Target, a Peroxiredoxin family protein: MEKKKKRMAIIASKGTLDMAYPPLILASTAAAMDAEVAIFFTLYGVDIVNKKKNHSLKVAPIANPAMPSPVPFPNILGVLPGMTSLATMMMNGMVKKINWPSIPELLNLCTEAGVRMIACTPTLEMTGVSKDDLVEGVEVAGAAEFLDFAFDADISLFV
Starting nanobody: QVQLQESGGGLVQTGGSLRLSCKASGRTFSKLFMAWSRQAPGKQREFVASILSNGRYTYYSGSVKGRFTVSRDNAKETVYLQMNDLKPEDSAVYYCAAKDVTKPSSYFKKYQYWGRGTQVTVSS

Predicted starting complex, target first:
């Protein structure tokens, strides 16, 4: 007789490179540890599962003034042209230094571990993203389908 | 399809070590996500460890982390569970399980193939 599996429900609402990592790392790890996991990608979080965007997610330089930098600089300089690319390059360098997988690799880990990935139907309608733009295995559904899973979750996270 | 056969169980004293093996017969070993579970008498089967099909990442339950190591040898089509610092609460039937990562999966029904299990008994 199998032990009742723990259940984790995650809402991923942000599509920046730095915010894409927590939901994918936690979901893939929990699922590989035999937990039942679902991620609901809504609003900007749909970019994480969009094949056209998820390999080039960006960091907003103003949103994280504590980001390590070889030279201190005022946060307002983050509005200058090229600063988003610079901040993204720095983040990618840090990710590579600690040997973290890329976002597409983490999505493959989630799929292999059996994570249920749901893209929010209203978000797709609002943005014009089609199901064919999504990573394979991502289902399209609304809040009710996610909540049916989430009402019995042992862990619920909004990221 | 895939058949899994565990071996290496037995009787060992507290603090001792055992290495379990799970031989997979079939043509798709490099495509198998592999896991170990265990079931003590009168208890529910519980997760022990898992390893990705490419061997790149491993995962452990909190009760065995730091003491057990899962590994795979694709040339021998075998997954191993090295169990160190064994405790009486580790006594159980240990099962090998596999999921073919190339097949469509049902969420939460992860494993398509199960071994018959091997008994591990840790004496005080």
């Amino acid at each position: 007789m199998e032990k009742k599996k723990k259940r984790m429900a995650i809402i991923a609402s942000k599509g920046t490179l730095d915010m894409a990592y927590p939901p994918l790392i936690l979901a893939s790890t929990a699922a590989a540890m035999d937990a039942e996991v679902a991620i609901f990608f809504t609003l900007y979080g749909v970019d994480i599962v969009n094949k056209k965007k998820n390999h080039s997610l960006k960091v907003a330089p103003i949103a994280n003034p504590a980001m390590p930098s070889p030279v201190p600089f005022p946060n307002i300089l983050g509005v200058l042209p090229g600063m988003t690319s610079l901040a993204t390059m720095m983040m990618n360098g840090m990710v590579k230094k600690i040997n973290w997988p890329s976002i597409p690799e983490l999505l493959n880990l989630c799929t292999e571990a059996g994570v249920r990935m749901i893209a929010c139907t209203p978000t797709l309608e609002m943005t014009g993203v089609s199901k064919d733009d999504l990573v394979e295995g991502v289902e399209v559904a609304g809040a009710a389908e996610f909540l049916d899973f989430a009402f019995d979750a042992d862990i619920s996270l909004f990221v | 399809q895939v058949q899994l056969q565990e071996s290496g169980g037995g009787l060992v004293q507290t603090g001792g070590s055992l290495r379990l093996s799970c031989k997979a017969s079939g043509r798709t070993f490099s495509k198998l996500f592999m896991a170990w579970s265990r079931q003590a008498p009168g208890k529910q089967r519980e997760f022990v460890a898992s390893i990705l099909s490419n061997g790149r990442y491993t995962y452990y339950s909190g009760s065995v982390k730091g003491r057990f190591t899962v590994s795979r040898d694709n040339a021998k089509e075998t997954v191993y569970l090295q169990m160190n610092d064994l405790k009486p609460e580790d006594s159980a039937v240990y099962y090998c399980a596999a999921k073919d990562v190339t097949k469509p999966s049902s969420y939460f029904k992860k494993y398509q193939y199960w071994g018959r299990g091997t008994q591990v008994t840790v004496s005080s």

Every structure and every verdict on binding here is computed from modelled complexes, not measured in an experiment. Residues are numbered sequentially along each chain, not by an antibody scheme.

## V101L + K110R

The starting design is the first current lead. Both edits fall in CDR3. The binder's V101 rests against the target's E112, and the side chain of K110 hydrogen-bonds to the backbone of the target's A31 and A113.

With the current lead as the baseline, V101L + K110R is predicted to lower affinity for the target, so the lead stays. L101 still rests against E112. R110 gives up both backbone hydrogen bonds; it forms a salt bridge with the target's E36 but crowds the target's K5. Two positive charges side by side probably offset some of what the salt bridge gains.

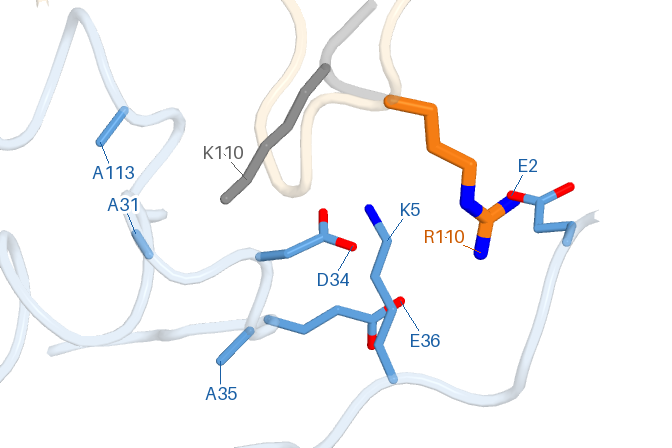
K110R, with the old lysine in gray, the new arginine in orange and the target's K5, A31, E36 and A113 among the residues in blue. Here and below, any dashes link polar atoms that lie close in one sampled model; the discussion ignores those that don't recur across predictions.

## K99S + K110V

This design returns to K110 and adds K99, also in CDR3, whose side chain hydrogen-bonds to the backbone of the target's E112.

For K99S + K110V, the prediction is a binder much looser than the current lead, which stays in place. The model cannot settle on a trustworthy placement, so there are no new contacts to interpret. A plausible reason is that serine is far shorter than lysine, and valine has no polar group with which to replace the lost hydrogen bonds.

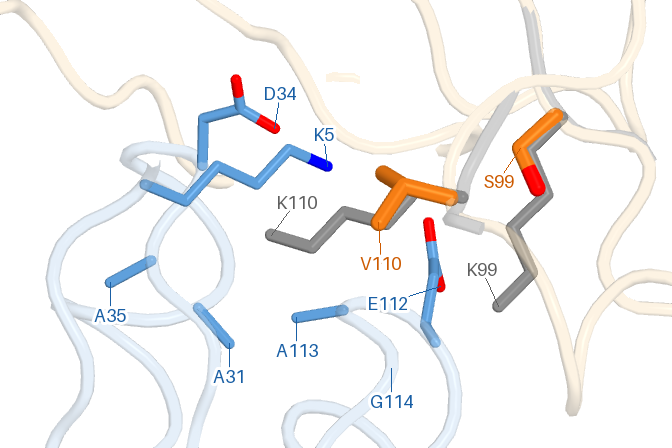
K99S and K110V laid onto the earlier design's pose, near the target's K5, A31, E112 and A113.

## F108N + K109R

In the current lead, F108 in CDR3 lies against the target's E36, V37, R116 and F149, and its backbone hydrogen-bonds to K5. Its neighbor K109 has no lasting contact with the target.

Probably, F108N + K109R leaves the binder binding the target more tightly, and it becomes the current lead. N108 now only grazes the target's T111, E112, A113 and G114. R109 takes over the backbone hydrogen bond to K5, touches G114 and R116, and forms a salt bridge with E139. That new charge pairing may outweigh the nearby like charge of R116, though the two edits are not separated. Elsewhere, K99 gains a hydrogen bond to the backbone of A113, while Y107 leaves R116.

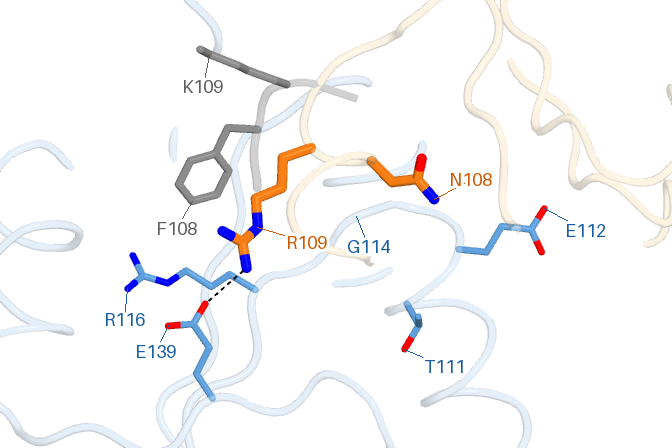
F108N and K109R, with the old binder laid onto the new pose, beside the target's T111, E112, G114, R116 and E139.

## L52Y + S105Y

L52, in CDR2, sits against the target's L109 and E112. S105, in CDR3, touches the target's T111. Both become tyrosine.

If L52Y + S105Y is made, binding to the target is likely to be better, and this design becomes the current lead. Y52 keeps its predecessor's neighbors, reaches A32 and A113 as well, and hydrogen-bonds through its side chain to the backbone of S28 and L109. Y105 moves to R116, and R109 loses its backbone hydrogen bond to K5. Tyrosine offers both a broad ring and a polar hydroxyl, which probably suits the mixed surface around position 52.

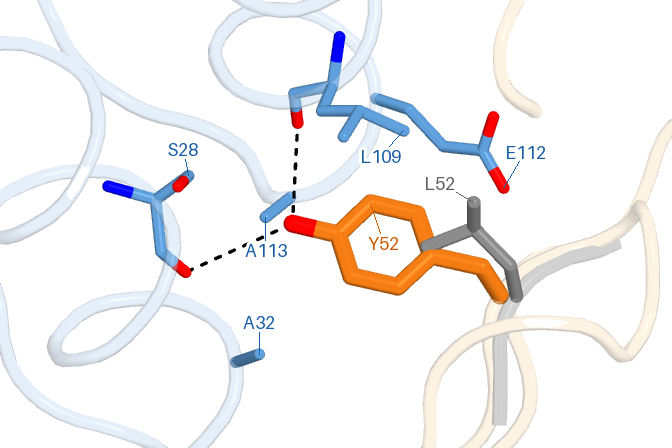
L52Y beside the target's S28, A32, L109, E112 and A113.

## Y57F + Y105S

Y57, in CDR2, rests on the target's L109. Y105 contacts R116, and this edit restores the serine of the starting design.

Swapped into the current lead, the Y57F + Y105S change is predicted to boost binding to the target, and it is carried forward. F57 touches P101 as well as L109, and S105 meets T111 and G114. R109 recovers its backbone hydrogen bond to K5, and the side chains of R56 and N108 now hydrogen-bond to the backbone of N99 and E112. Phenylalanine, lacking a hydroxyl, probably suits the nonpolar proline and leucine, but the share of each edit is unknown.

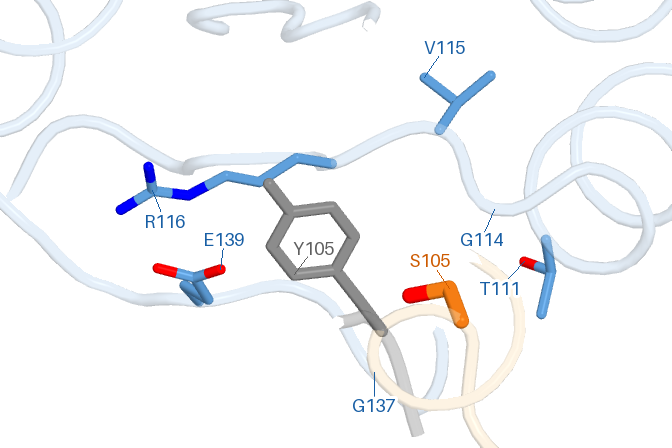
Y105S near the target's T111, G114, V115 and R116.

## Y59F + V101S

Y59, in CDR2, lies against the target's T29, A32 and M33. V101 still rests against E112.

Y59F + V101S, applied to this binder, yields a predicted equivalent of the current lead, which is kept. F59 and S101 touch the same target residues as before, and S105 gains a hydrogen bond to the backbone of V115. The tyrosine hydroxyl at position 59 has no listed hydrogen bond to the target, so removing it probably costs little.

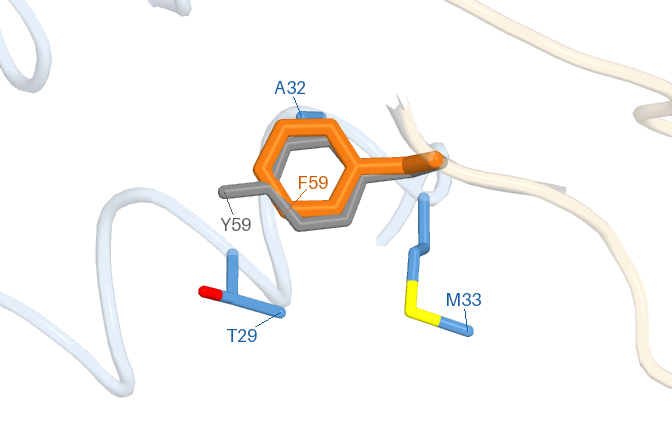
Y59F beside the target's T29, A32 and M33.

## S53N + R56I

Both edits are in CDR2. S53 hydrogen-bonds to the target's E112 through both its backbone and its side chain. The side chain of R56 hydrogen-bonds to the backbone of N99.

With the current lead as the baseline, S53N + R56I is predicted to lower affinity for the target severely, and the lead stays. No reliable placement emerges, so the new contacts cannot be read. Isoleucine cannot make the hydrogen bond that R56 makes, which may contribute; asparagine is also bulkier than serine.

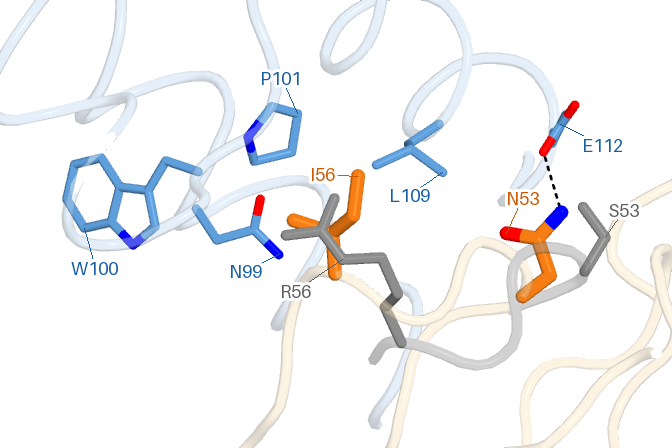
S53N and R56I near the target's N99, P101, L109 and E112.

## R56T + K99F

Position 56 changes again, this time to threonine. K99 touches the target's A113 and hydrogen-bonds through its side chain to that residue's backbone.

For R56T + K99F, the prediction is a binder far looser than the current lead, which remains. The binder's placement is again too uncertain to read. Phenylalanine has no side-chain group to replace lysine's hydrogen bond, a likely part of the loss, while threonine is much shorter than arginine.

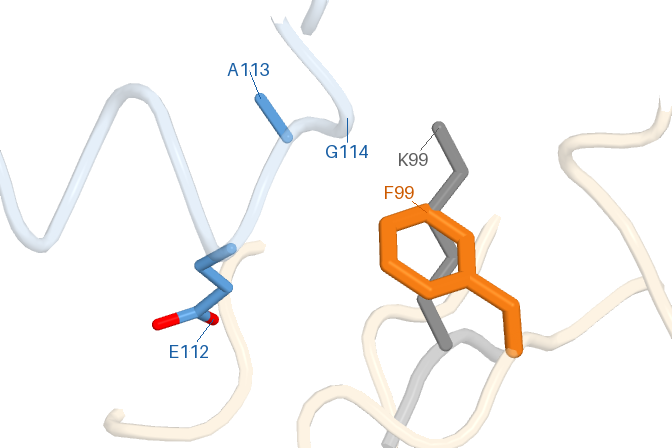
K99F near the target's E112, A113 and G114.

## Y52L + N108D

Y52 touches the target's S28, A32, L109, E112 and A113, with a side-chain hydrogen bond to the backbone of S28. N108 hydrogen-bonds through its side chain to the backbone of E112.

Probably, Y52L + N108D leaves the binder binding the target less tightly, so the lead is unchanged. L52 keeps only L109 and E112, and D108 makes slight contact with E36. The binder shifts on the target: Y59 leaves M33, and K99 bonds to the backbone of E112 instead of A113. Leucine cannot replace tyrosine's hydrogen bond, and aspartate puts a negative charge near an acidic residue; either could contribute.

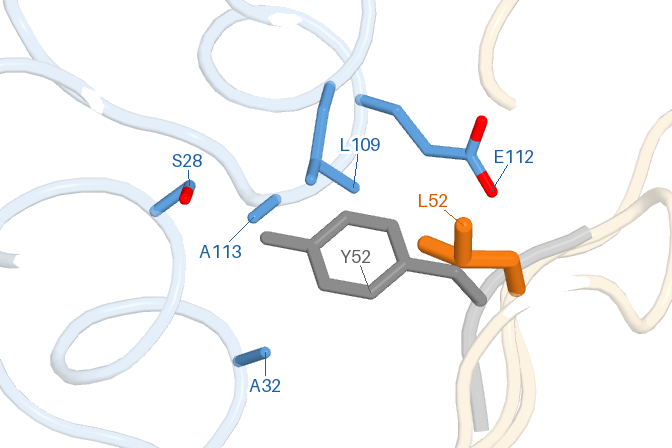
Y52L beside the target's S28, A32, L109, E112 and A113.

## R56P + Y59N

R56 still bonds to the backbone of the target's N99, and Y59 still covers T29, A32 and M33.

If R56P + Y59N is made, binding to the target is likely to be much poorer, and the lead stays. P56 has no lasting contact, and N59 touches only A32. Framework contacts weaken too, with Q44 leaving E2 and R45 losing its backbone hydrogen bond to K3. Asparagine lacks the aromatic ring that Y59F preserves, which probably explains its reduced contact.

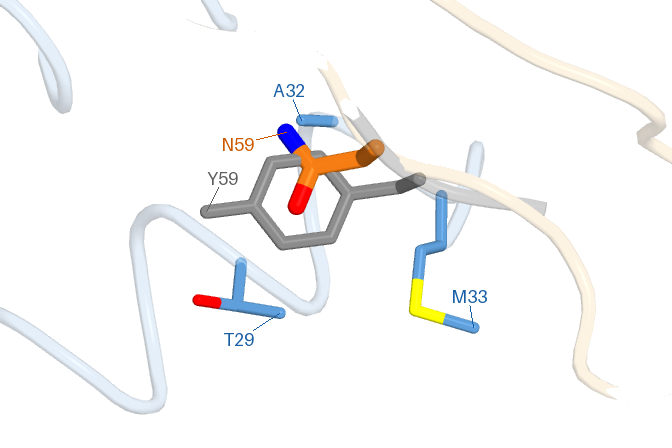
Y59N beside the target's T29, A32 and M33.

## Y52S + S53D

These neighboring CDR2 edits alter Y52, with its broad contact and its bond to S28, and S53, with its paired hydrogen bonds to E112.

Swapped into the current lead, the Y52S + S53D change is predicted to impair binding to the target, and it is not kept. S52 makes only passing contact with L109, while D53 faces the like charge of E112. R56 forms a salt bridge with E105, but F33 leaves E112 and Q44 leaves M1 and E2. The likely reason is lost ring contact combined with repulsion between two acids.

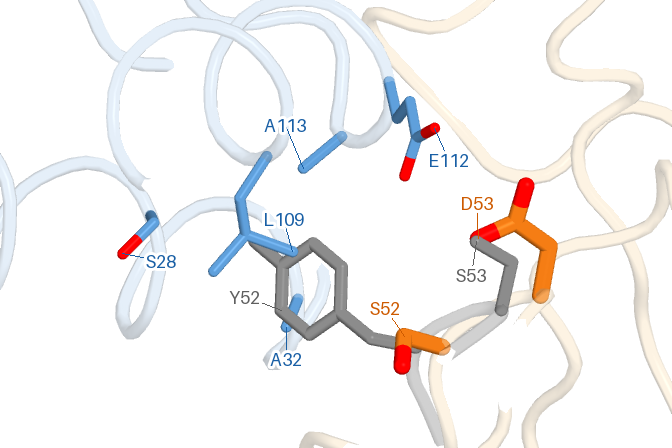
Y52S and S53D near the target's S28, A32, L109, E112 and A113.

## R56T + R109Y

R56T returns with a different partner. R109's listed contact in the current lead is its backbone hydrogen bond to the target's K5.

R56T + R109Y, applied to this binder, yields a predicted binder far looser than the current lead, which stays. T56 touches nothing steadily. Y109 keeps the backbone bond to K5 and adds contact with E36 and F149. Threonine is probably too short to replace arginine's reach, but the contacts do not explain so large a drop.

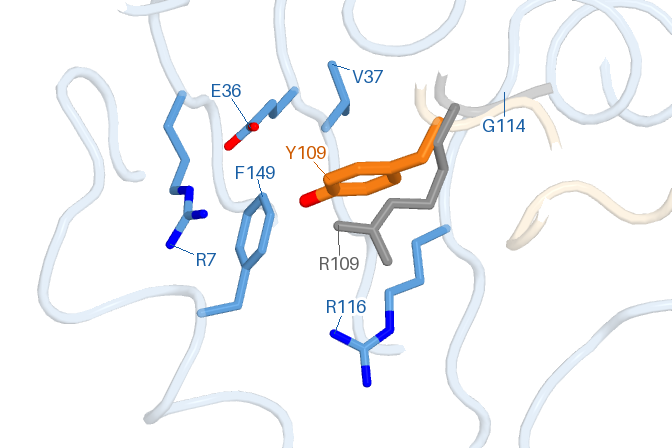
R109Y near the target's E36, G114, R116 and F149.

## F33G + R56N

F33, in CDR1, lies against the target's A32 and E112. R56 is changed alongside it.

With the current lead as the baseline, F33G + R56N is predicted to lower affinity for the target drastically, and the lead holds. The model offers no dependable placement. Glycine removes the whole aromatic side chain, a probable contributor, though the effect of R56N cannot be separated.

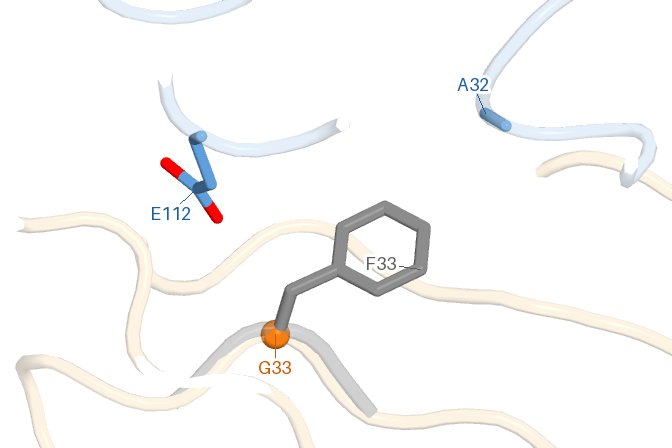
F33G laid onto the earlier design's pose, beside the target's A32 and E112.

## R56T + S105V

R56T appears once more, now with a change to S105, which touches the target's T111 and G114.

For R56T + S105V, the prediction is a binder much looser than the current lead, which remains. T56 again has no lasting contact, and V105 keeps only G114. Y52 trades its hydrogen bond to the backbone of S28 for one to L109, F47 leaves A32, and F57 leaves P101. Losing arginine's long polar side chain is a likely factor, but valine's part is unresolved.

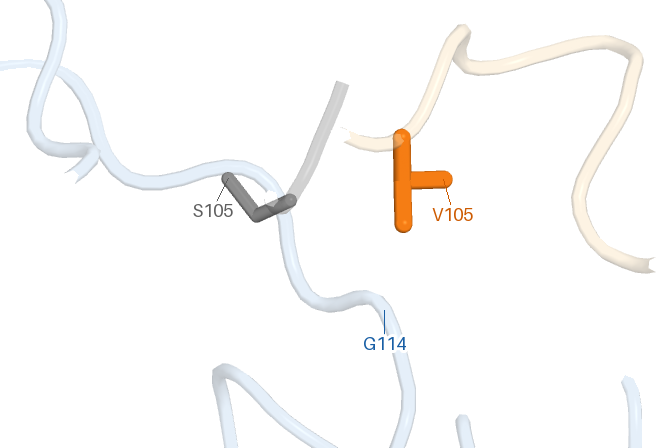
S105V beside the target's G114, with the old binder laid onto the new pose.

## R56G + R109S

Both arginines are shortened: R56, bonded to the backbone of the target's N99, and R109, whose backbone bonds to K5.

Probably, R56G + R109S leaves the binder binding the target less tightly, and the lead is retained. G56 has no steady contact, whereas S109 keeps the backbone hydrogen bond to K5. Y52 gains a bond to the backbone of L109. Since glycine has no side chain with which to replace R56's hydrogen bond, position 56 is the likelier source of the loss.

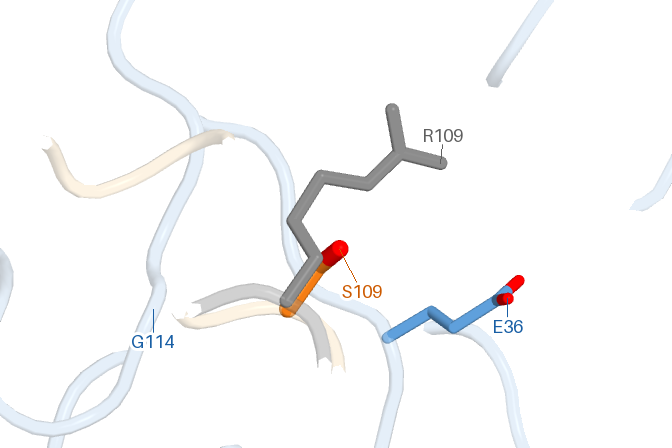
R109S near the target's E36 and G114.

## S50N + F57L

S50, in CDR2, hydrogen-bonds through its side chain to the backbone of the target's A32. F57 touches P101 and L109.

If S50N + F57L is made, binding to the target is likely to be far poorer, and the lead does not change. With no trustworthy placement, the contacts give no explanation. Asparagine is larger than serine and leucine lacks an aromatic ring, so either swap may be at fault.

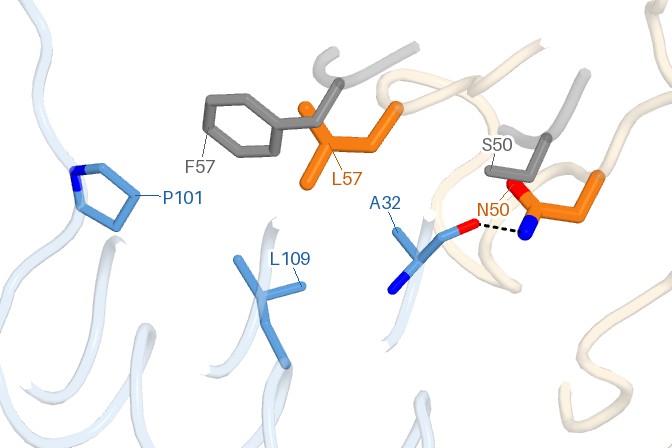
S50N and F57L near the target's A32, P101 and L109.

## S105G + N108G

Two CDR3 side chains are removed: S105, which touches T111 and G114, and N108, which bonds to the backbone of E112.

Swapped into the current lead, the S105G + N108G change is predicted to impair binding to the target, so the lead stands. G105 makes no steady contact, and G108 only skims K5 and E36. K110 gains hydrogen bonds to the backbone of A31 and A113, but K99 loses its bond to A113 and R109 its bond to K5. Glycine cannot supply N108's side-chain hydrogen bond, a probable part of the loss.

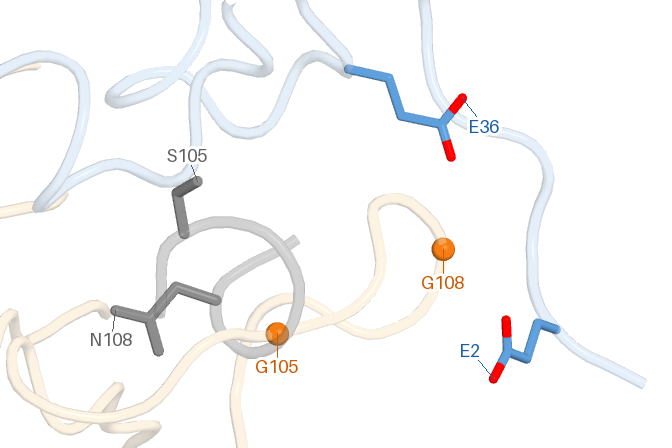
S105G and N108G near the target's E2 and E36, with the old binder laid onto the new pose.

## The best design

The overall best is the design reached with Y57F + Y105S. It differs from the start by L52Y, Y57F, F108N and K109R, and is predicted to bind far better.

Best nanobody: QVQLQESGGGLVQTGGSLRLSCKASGRTFSKLFMAWSRQAPGKQREFVASIYSNGRFTYYSGSVKGRFTVSRDNAKETVYLQMNDLKPEDSAVYYCAAKDVTKPSSYNRKYQYWGRGTQVTVSS

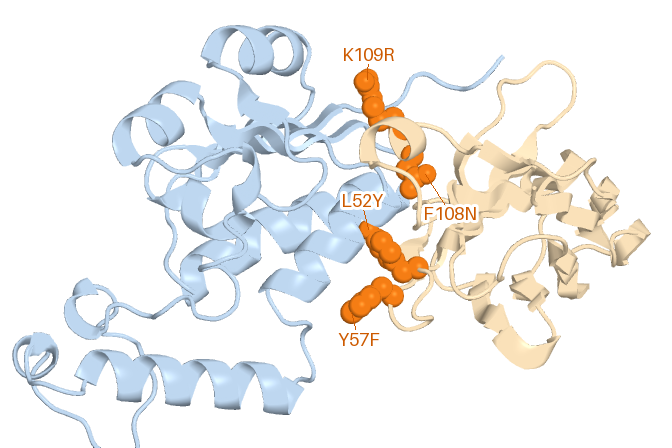
The whole complex, with the target in pale blue, the binder in pale orange and the side chains that differ from the start as orange spheres.

## What this target wants from a binder

The predictions favor a CDR2 that pairs aromatic rings with small polar side chains. Position 52 favors tyrosine, which spans the target's S28, A32, L109, E112 and A113; leucine and serine there both come in losing pairs. Position 57 favors phenylalanine against P101 and L109. Position 59 wants an aromatic ring, with tyrosine and phenylalanine apparently interchangeable. F33 is worth keeping against A32 and E112, though its only replacement is tested alongside a change at R56.

Keep S50 and S53 small and polar beside A32 and E112, and avoid an acid at 53. Keep R56 as well: every design that replaces it is predicted to be worse, usually by a wide margin, although always with a second edit.

In CDR3, K99 favors a long side chain that can hydrogen-bond to the target's backbone. N108 looks better than aspartate or glycine, and serine at 105 seems sufficient. R109 arrives in an improving pair, but its side chain's own value remains uncertain. Position 101 appears tolerant. K110 is best left alone, since both replacements fall in losing pairs, though its contacts vary between designs. Above all, avoid adding negative charge near E112 or E36, or more positive charge beside K5.